# Nanobody substitutions against a DNA repair methyltransferase

The target is methylated-DNA--protein-cysteine methyltransferase from Bacillales, an enzyme that repairs alkylated guanine in DNA. The binding site spans helices and the loops beside them.

Target sequence: MNKTVYWTKLACDGREWLAAASPEGLCYVGASLDAFNEWKRKRLSGCEVLQDQEQMGPFTTELAEYFNGQRTTFSLPLDLRGTPFQQAVWRALCEIPYGQTRAYADIAREVGRPEAVRAAGAAIGANPIWIVVPCHRVIGKNGALTGYRGGLDLKRRLLQLEGAFVQH

Starting nanobody: QVQLVEYGGGSVQAGGYLRLSCVASGSGPSDYIMGWYRQAPGKERELVASISSRGYTTYADSVKGRFTISRDNAKNTVYLQMNSLKPEDTAVYYCAADDGLTDEVDYWGQGTQVTVSS

Here is the predicted structure of the unmutated complex.
């Protein structure tokens, strides 16, 4: 019995976004159709994938509210698709409050793997649900911005939106 | 280099319980994050629970409060205590080992069948 996954595009904050959800919840938020297609081949094999703006309405509404500055927490269910380590890291990211940041080493320690900072960084970079799983809230030691799949300008924009300190 | 063998599957009535175990052998099993996945017929394999080497645990929302993952590093064994079983828990359960370096599970067990009848 195959799950149906819906997806749509939405325009927010001067950028086009893609979001997808299964019956279990939001499973993807990104900005590149090519990256989405590659990810779905890997993580949604055996699923029927259909574009449907109306089915995605609850998810796109909360995303729009976030970009408008009207939402600081999401109530969306999530469908995390990844290895046990990746999912542990992504759940730890979800505990970072709006407007706050953590170092990469903090995340590795929180998931019980304090020596695995590089692996935690790789998992953070593999986050399929941008914004809602807040990988943009993880920064380098001493507040330096490092690594973000959407680019450092986007990471800086998201942190500024949230009122977090950002190094220029 | 790691081998995983699952034990404890079987058939049970709804509301019952089972305890699965996964015995790991080979180099470095205590260094891995360990997980239990399940796959029902016609469905995708999904992560049910995980446990790090230092005891940090995660659970899928569908099993929180009913399932408990634990590990005994001295025995290289990971357990899944499954209480209040439902027909929806019927699946093949797989043990997984993951060192966190890639976006793939490093080692899988052969799987053990769990059947919950209503």
């Amino acid at each position: 019995m195959n799950k149906t996954v819906y997806w749509t595009k939405l325009a927010c904050d001067g950028r086009e976004w893609l979001a997808a959800a299964s019956p279990e919840g939001l499973c993807y938020v990104g900005a590149s159709l090519d990256a989405f297609n590659e990810w779905k081949r890997k993580r949604l094999s055996g699923c029927e994938v259909l574009q449907d703006q109306e089915q995605m309405g609850p998810f796109t509404t909360e995303l729009a509210e976030y970009f408008n500055g009207q939402r600081t927490t999401f109530s969306l269910p999530l469908d995390l698709r990844g290895t046990p380590f990746q999912q542990a890291v992504w759940r730890a990211l979800c505990e970072i409050p709006y407007g706050q940041t953590r170092a990469y080493a903090d995340i590795a320690r929180e998931v019980g793997r304090p020596e695995a900072v590089r692996a935690a960084g790789a998992a953070i970079g593999a986050n399929p649900i941008w914004i809602v799983v807040p990988c943009h809230r993880v920064i380098g030691k001493n507040g330096a911005l490092t690594g973000y799949r959407g680019g450092l300008d986007l990471k800086r924009r998201l942190l500024q939106l949230e009122g977090a300190f950002v190094q220029h | 280099q790691v081998q995983l063998v699952e034990y404890g599957g079987g058939s049970v009535q709804a509301g019952g319980y089972l305890r699965l175990s996964c015995v790991a052998s080979g180099s470095g099993p205590s260094d891995y994050i360990m997980g239990w996945y399940r796959q029902a017929p016609g469905k995708e394999r999904e992560l049910v629970a995980s446990i790090s080497s230092r005891g940090y645990t995660t659970y899928a929302d569908s099993v929180k409060g009913r399932f408990t993952i634990s590990r005994d590093n001295a025995k290289n064994t990971v357990y899944l205590q499954m209480n209040s079983l439902k027909p929806e828990d019927t699946a093949v359960y797989y043990c997984a080992a993951d060192d966190g370096l890639t976006d793939e599970v490093d080692y899988w067990g052969q799987g053990t069948q769990v059947t919950v009848s209503s």

Each chain is numbered sequentially, without an antibody numbering scheme. The site centres on target Pro84 and Phe85, flanked by the stretch from Glu110 to Pro114 and by Lys42 and Arg43. Every structure and outcome here is computed, and none is measured. Each mutant is built from, and compared with, the best design so far, called the reference.

## CDR3 and the central patch

In the starting nanobody, Ile33 of CDR1 rests on target Pro84 and Phe85. In CDR3, Gly100 grazes target Phe85 and Ala119, while Asp103 makes a salt bridge with target Lys42 and a backbone hydrogen bond to Arg43. Is I33N+G100E+D103S predicted to outperform the reference?

No, it falls far short, with no reliable pose. Polar groups on a hydrophobic patch and the loss of the salt bridge could each contribute.

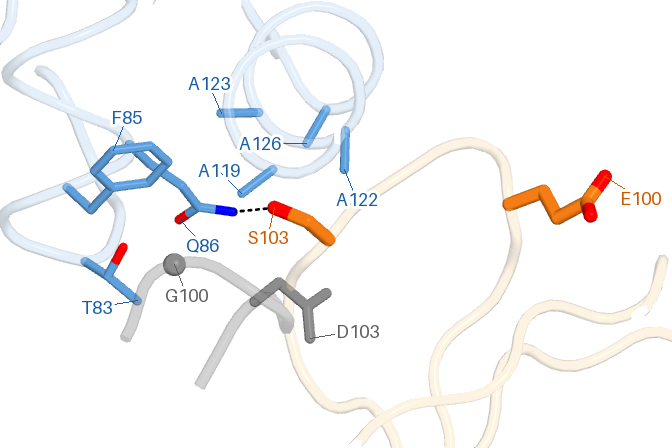
D103S and G100E near target Thr83, Phe85, Gln86 and Ala119, with old side chains gray, new ones orange and target residues blue. The close-ups each come from a single predicted structure, whose polar contacts are dashed; the text goes by what most predictions agree on, which may be fewer bonds.

How does I33V alone, which trims that side chain on target Pro84 and Phe85, affect the favourability of binding?

It rises sharply in the prediction, and this mutant becomes the reference. Val33 keeps both partners and adds target Arg113. Its shape may fit better while remaining hydrophobic, though the contacts hardly explain so large a gain.

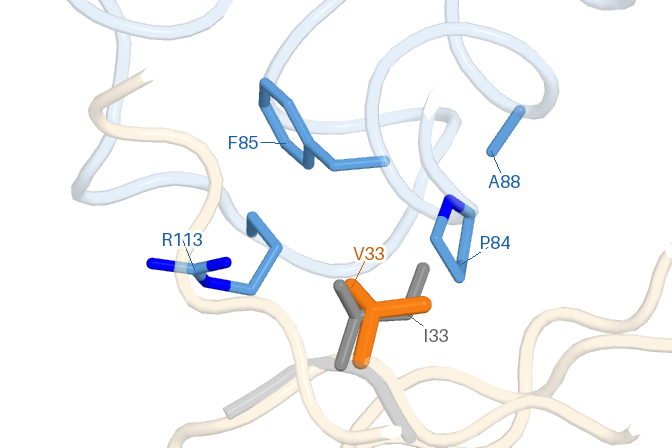
I33V with target Pro84, Phe85, Ala88 and Arg113.

Ser52 of CDR2 lies against target Gly112, and Asp103 pairs with target Lys42. Does S52L+D103I reduce affinity?

Yes, predicted affinity drops steeply, and no credible complex emerges. Leucine may crowd the target loop, and isoleucine cannot form a salt bridge.

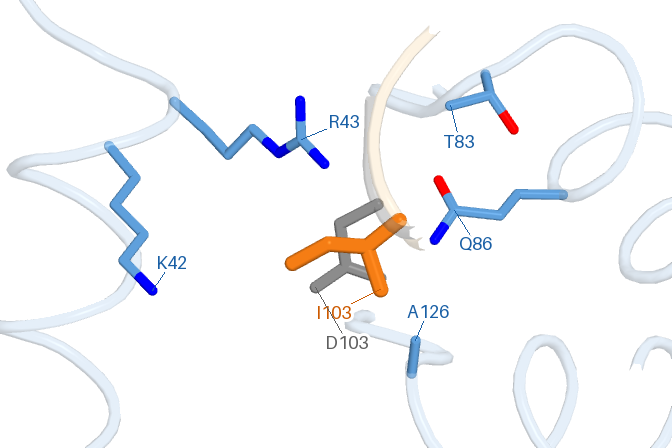
D103I with target Lys42, Arg43, Thr83 and Gln86.

Gly35 of CDR1 just brushes target Pro84. Does G35A+D103H, which also replaces the partner of target Lys42, do anything to binding?

Yes, modelled binding weakens greatly and the pose is uncertain. Histidine lacks the negative charge, and the added methyl at 35 may lack room.

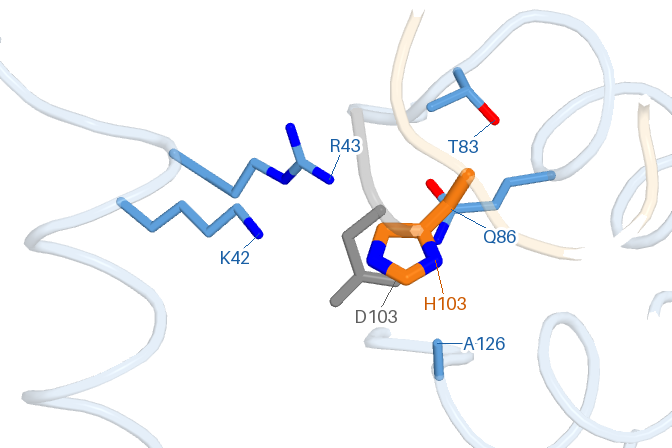
D103H overlaid on the reference pose, near target Lys42, Arg43 and Gln86.

Asp31 of CDR1 grazes target Arg113, Asp99 of CDR3 hydrogen-bonds to that arginine through its backbone, and Leu101 skims target Ala119. How, briefly, does D31S+D99S+L101E change binding?

It boosts predicted binding, and all three substitutions are carried forward. Ser31 and Ser99 keep the old contacts, Glu101 has no steady partner, and binder Asp98 loses its packing against target Thr83. These contacts do not explain the gain.

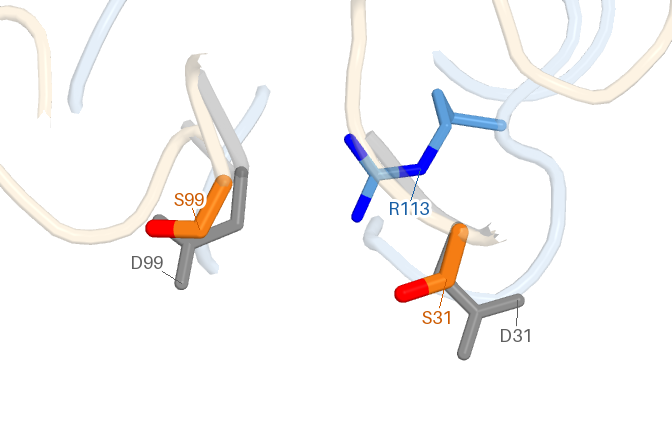
D99S and D31S beside target Arg113.

In CDR3, Asp98 hydrogen-bonds to target Thr83 and the Phe85 backbone while touching Pro84. Asp103 pairs with target Lys42, and Val105 lightly meets Thr83 and Pro84. Is D98F+D103E+V105T expected to beat the reference?

No, it does far worse, without a dependable pose. Glutamate preserves the charge at 103, so its extra length or the other substitutions may be responsible. Phenylalanine, notably, cannot make the side-chain hydrogen bonds of Asp98.

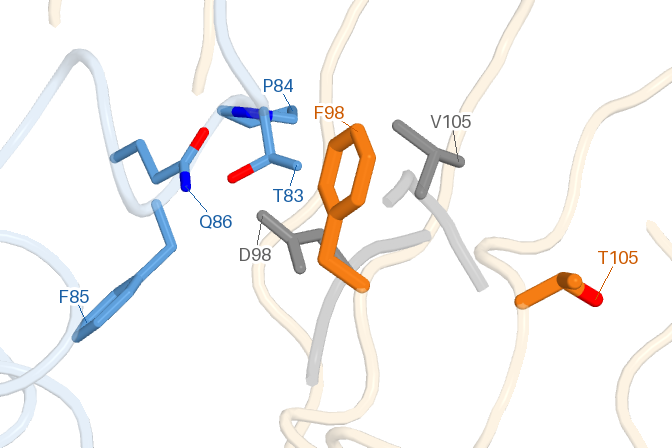
D98F and V105T overlaid on the reference pose, near target Thr83, Pro84, Phe85 and Gln86.

## Position 33 and its neighbours

Val33 touches target Pro84, Phe85 and Arg113. In CDR3, Glu101 has no steady partner and Thr102 grazes target Thr83. What happens to the favourability of binding with V33F+E101D+T102S?

It is about unchanged in the model, so the reference stands. Phe33 additionally reaches target Ala88, and binder Asp103 gains a hydrogen bond to target Gln86. However, binder Ser52 loses target Val111 and Gly112, and framework Glu44 loses a salt bridge to target Lys3. Gains and losses may cancel.

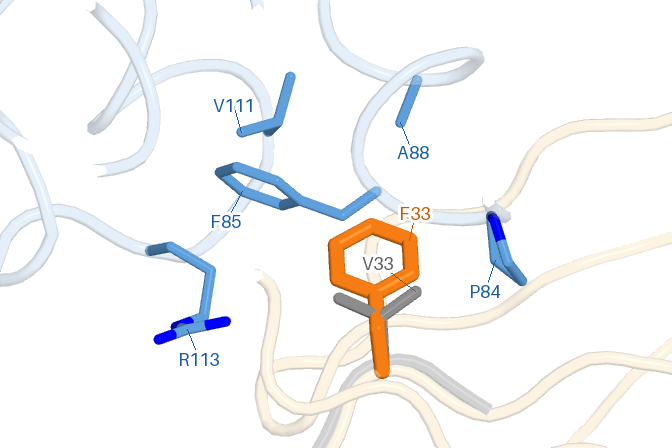
V33F with target Pro84, Phe85, Ala88, Val111 and Arg113.

In the reference, Ser52 hydrogen-bonds to the target Val111 backbone and touches Gly112. Tyr59 of CDR2 brushes target Arg91, and Asp98 bonds to target Thr83 and Phe85. Does S52R+Y59F+D98L lower affinity?

Yes, expected affinity falls heavily, and the model finds no convincing placement. Arginine may be too large at 52, and leucine gives up the polar bonds at 98.

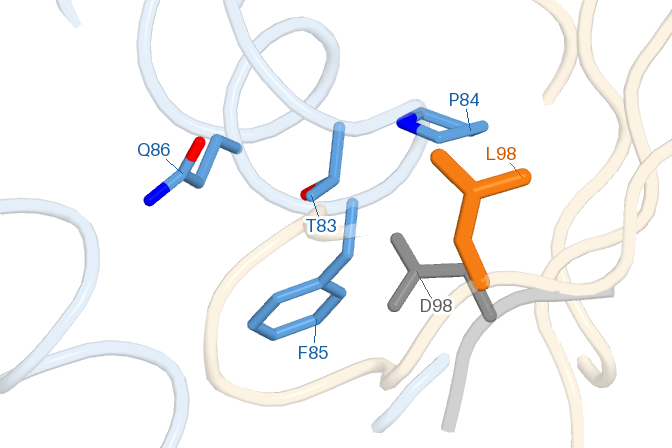
D98L overlaid on the reference pose, near target Thr83, Pro84, Phe85 and Gln86.

Does V33S, which replaces the valine against target Pro84, Phe85 and Arg113, affect binding at all?

Yes, it weakens predicted binding. Ser33 hydrogen-bonds to target Arg113 but no longer covers Pro84 or Phe85, although binder Ser50 now meets Pro84. A polar bond apparently cannot replace this hydrophobic contact.

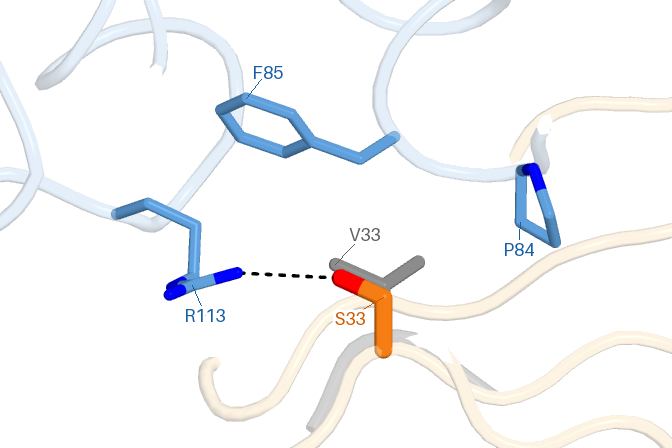
V33S with target Pro84, Phe85 and Arg113.

Val33 covers the central patch, Ser50 of CDR2 only grazes target Pro84, and Asp103 pairs with target Lys42. What, in short, does V33I+S50T+D103G do?

It badly erodes computed binding. Thr50 sits against target Pro84, but Ile33 misses Arg113 and Gly103 loses Lys42 and Arg43. Binder Ser52 and Thr58 also lose packing, and new contacts from binder Tyr59 and Asp98 do not compensate. Reversing the earlier I33V gain and removing the salt bridge are both plausible causes.

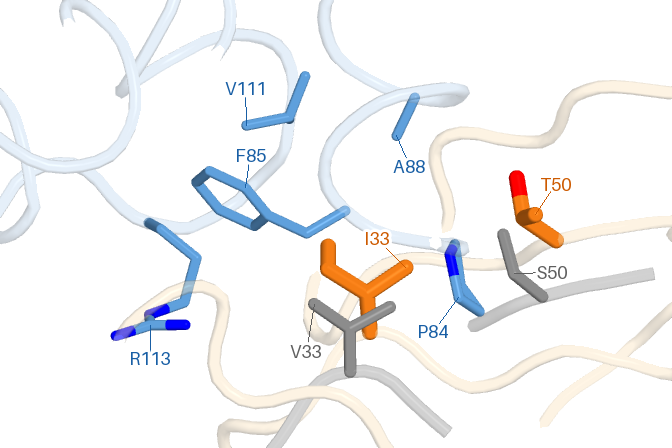
V33I and S50T with target Pro84, Phe85, Ala88 and Arg113.

Is it correct that V33Y, placing a phenol ring where valine meets target Pro84, Phe85 and Arg113, outperforms the reference?

No, predicted performance is on par, and Val33 stays. Tyr33 keeps those partners, adds target Ala88 and hydrogen-bonds to the Val111 backbone. Binder Ser52 loses its bond to Val111 and binder Tyr56 loses Ala88, so the ring seems largely to take over its neighbours' contacts.

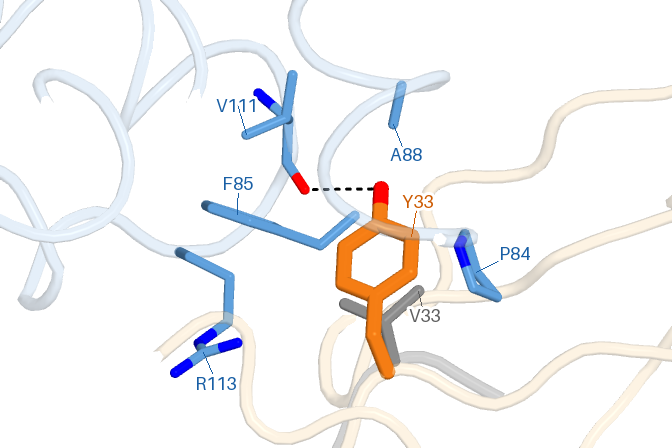
V33Y with target Pro84, Phe85, Ala88, Val111 and Arg113.

## The surface from target Glu110 to Pro114

Tyr56 of CDR2 lies across target Ala88, Glu110 and Val111, and the Ser99 backbone bonds to target Arg113. How does Y56N+S99Q affect the favourability of binding?

It goes down in the prediction. Gln99 keeps the backbone bond. Asn56 bonds to the target Glu110 backbone and touches Val111 and Gly112, but leaves Ala88, while binder Ser52 loses its Val111 bond. Losing the broad ring is the likelier cause.

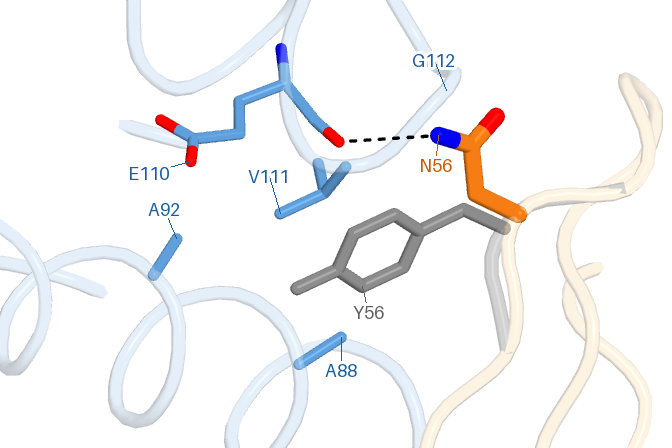
Y56N with target Ala88, Glu110, Val111 and Gly112.

Does Y56D+D103P, replacing both the ring beside target Glu110 and the partner of target Lys42, reduce affinity?

Yes, modelled affinity falls drastically, with no trustworthy pose. Asp56 may repel target Glu110, while proline removes a charge and constrains the CDR3 backbone.

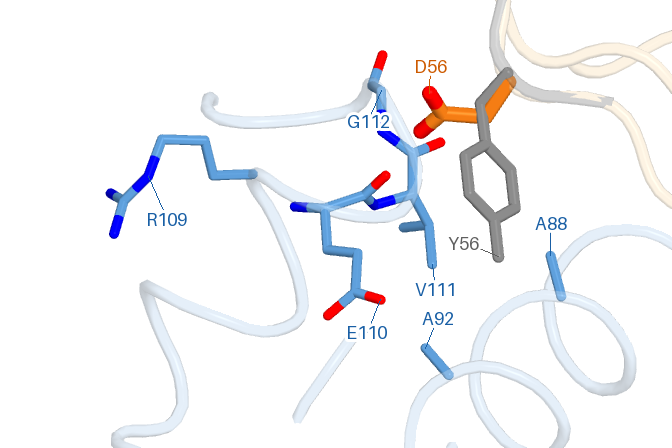
Y56D overlaid on the reference pose, near target Ala88, Arg109, Glu110 and Val111.

Ser31 makes only glancing contact with target Arg113. Does S31G do anything to binding?

Not really; it is predicted to be neutral and is not kept. Gly31 gains a backbone hydrogen bond to target Arg113, and binder Asp98 regains packing against target Thr83. The serine side chain appears dispensable.

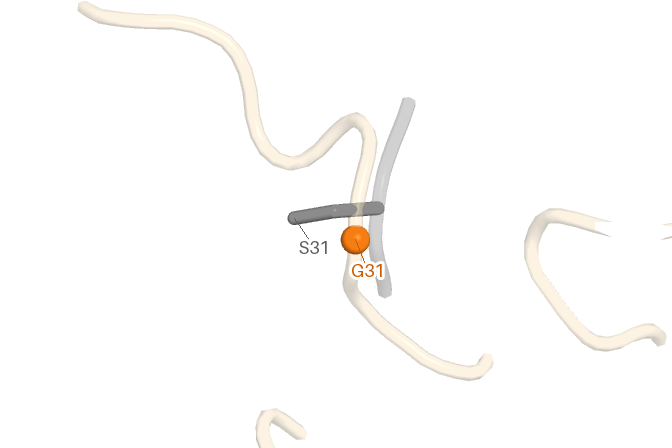
S31G, with no target residue close enough to be drawn.

Ser52 meets target Val111 and Gly112, and Tyr56 meets target Ala88, Glu110 and Val111. How does S52P+Y56F change binding?

It severely erodes predicted binding, and the pose shifts. Pro52 moves to target Ala88 and Phe56 to target Glu95. Binder Val33 loses target Arg113, and binder Glu44 loses its salt bridges to target Lys3 and Arg81. Proline may distort CDR2, though the missing tyrosine hydroxyl could also matter.

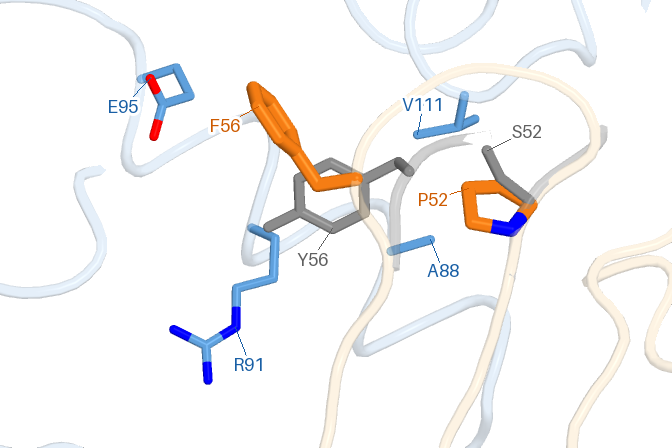
Y56F and S52P, with the old binder overlaid on the mutant's pose, near target Ala88, Arg91, Glu95 and Val111.

## Around target Phe85 and Arg113

Val33 touches target Pro84, Phe85 and Arg113, while Gly100 only skims target Phe85 and Ala119. Is V33Y+G100V expected to outperform the reference?

Yes, it does better and becomes the reference. Tyr33 makes the same contacts as before, and Val100 now rests on target Phe85. Since V33Y alone is neutral, the gain probably comes from hydrophobic contact at 100, although G100V is untested without Tyr33.

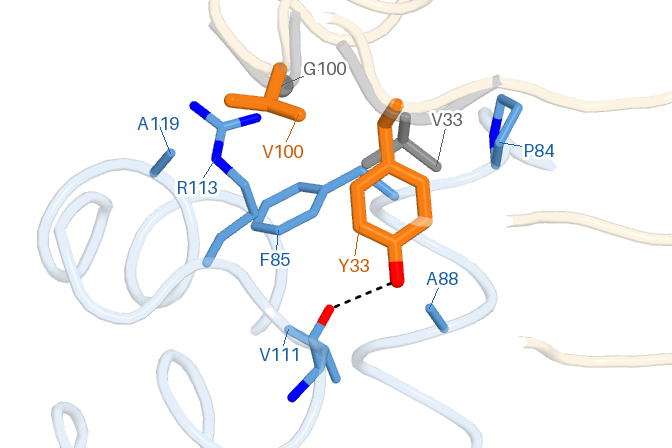
V33Y and G100V with target Pro84, Phe85, Ala88, Val111, Arg113 and Ala119.

In this reference, Ser99 merely brushes target Arg113. How does S99K affect the favourability of binding?

It is essentially unaffected in the model, and Ser99 stays. Lys99 has no steady target contact and probably points into solvent.

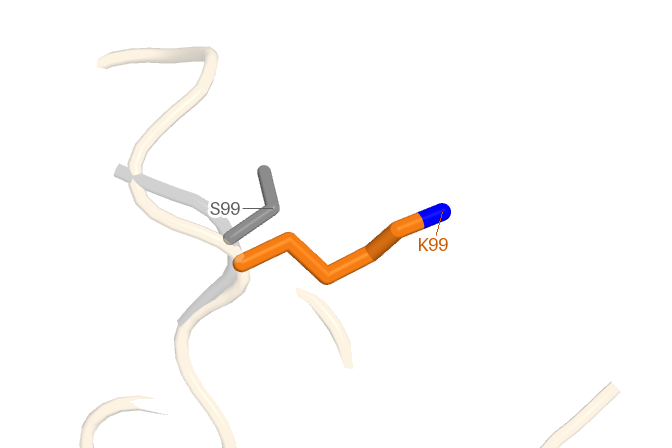
S99K, with no target residue close enough to be drawn.

In CDR2, Ser52 sits against target Gly112 and Arg54 against target Pro114. Does S52L+R54A reduce affinity?

Yes, predicted affinity drops markedly. Leu52 touches target Gly112 and Arg113, binder Tyr33 loses Arg113, and Ala54 has no steady partner. Leucine may displace the tyrosine's contact while alanine leaves target Pro114 uncovered, but the two effects cannot be separated.

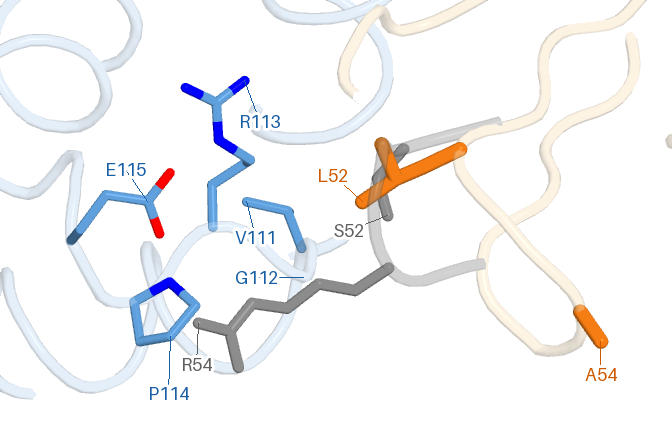
S52L and R54A with target Val111, Gly112, Arg113 and Pro114.

## What the target wants

The best design overall is the V33Y+G100V mutant, which carries D31S+I33Y+D99S+G100V+L101E relative to the start. It is predicted to bind far better than the starting nanobody, with a confidently modelled interface.

Final nanobody: QVQLVEYGGGSVQAGGYLRLSCVASGSGPSSYYMGWYRQAPGKERELVASISSRGYTTYADSVKGRFTISRDNAKNTVYLQMNSLKPEDTAVYYCAADSVETDEVDYWGQGTQVTVSS

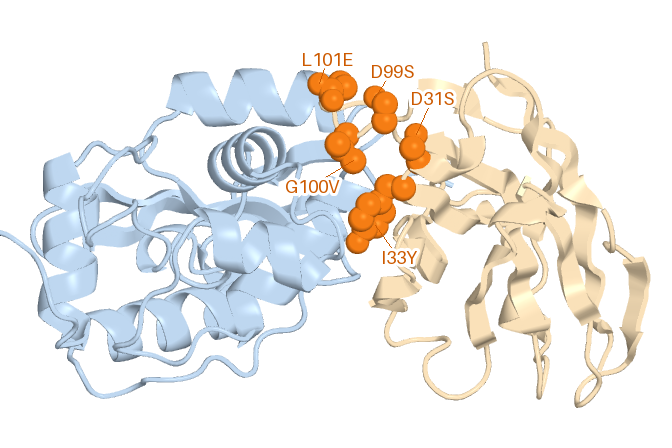
The whole final complex, with the target pale blue, the binder pale orange and side chains that differ from the start as orange spheres.

The predictions favor hydrophobic cover for target Pro84 and Phe85. At binder position 33, valine or an aromatic ring that also reaches target Arg113 does better than isoleucine or serine, and valine at 100 extends the cover. Framework Tyr37 and Leu47 also rest on target Pro84, while Glu44 pairs with target Arg81, though none of these was varied.

Around that patch, the predictions favor keeping binder Asp98 for its hydrogen bonds, and Asp103 and the unvaried Glu104 opposite target Lys42. In CDR2 they favor a small serine at 52, a long side chain such as arginine at 54 and tyrosine at 56. Every mutant altering 52, 54, 56, 98 or 103 fares worse, but always with other substitutions present, so these preferences are inferred. Positions 31 and 99 appear more tolerant. The changes to avoid are small polar residues at 33, bulk or proline at 52, hydrophobic residues at 98 and any replacement of Asp103.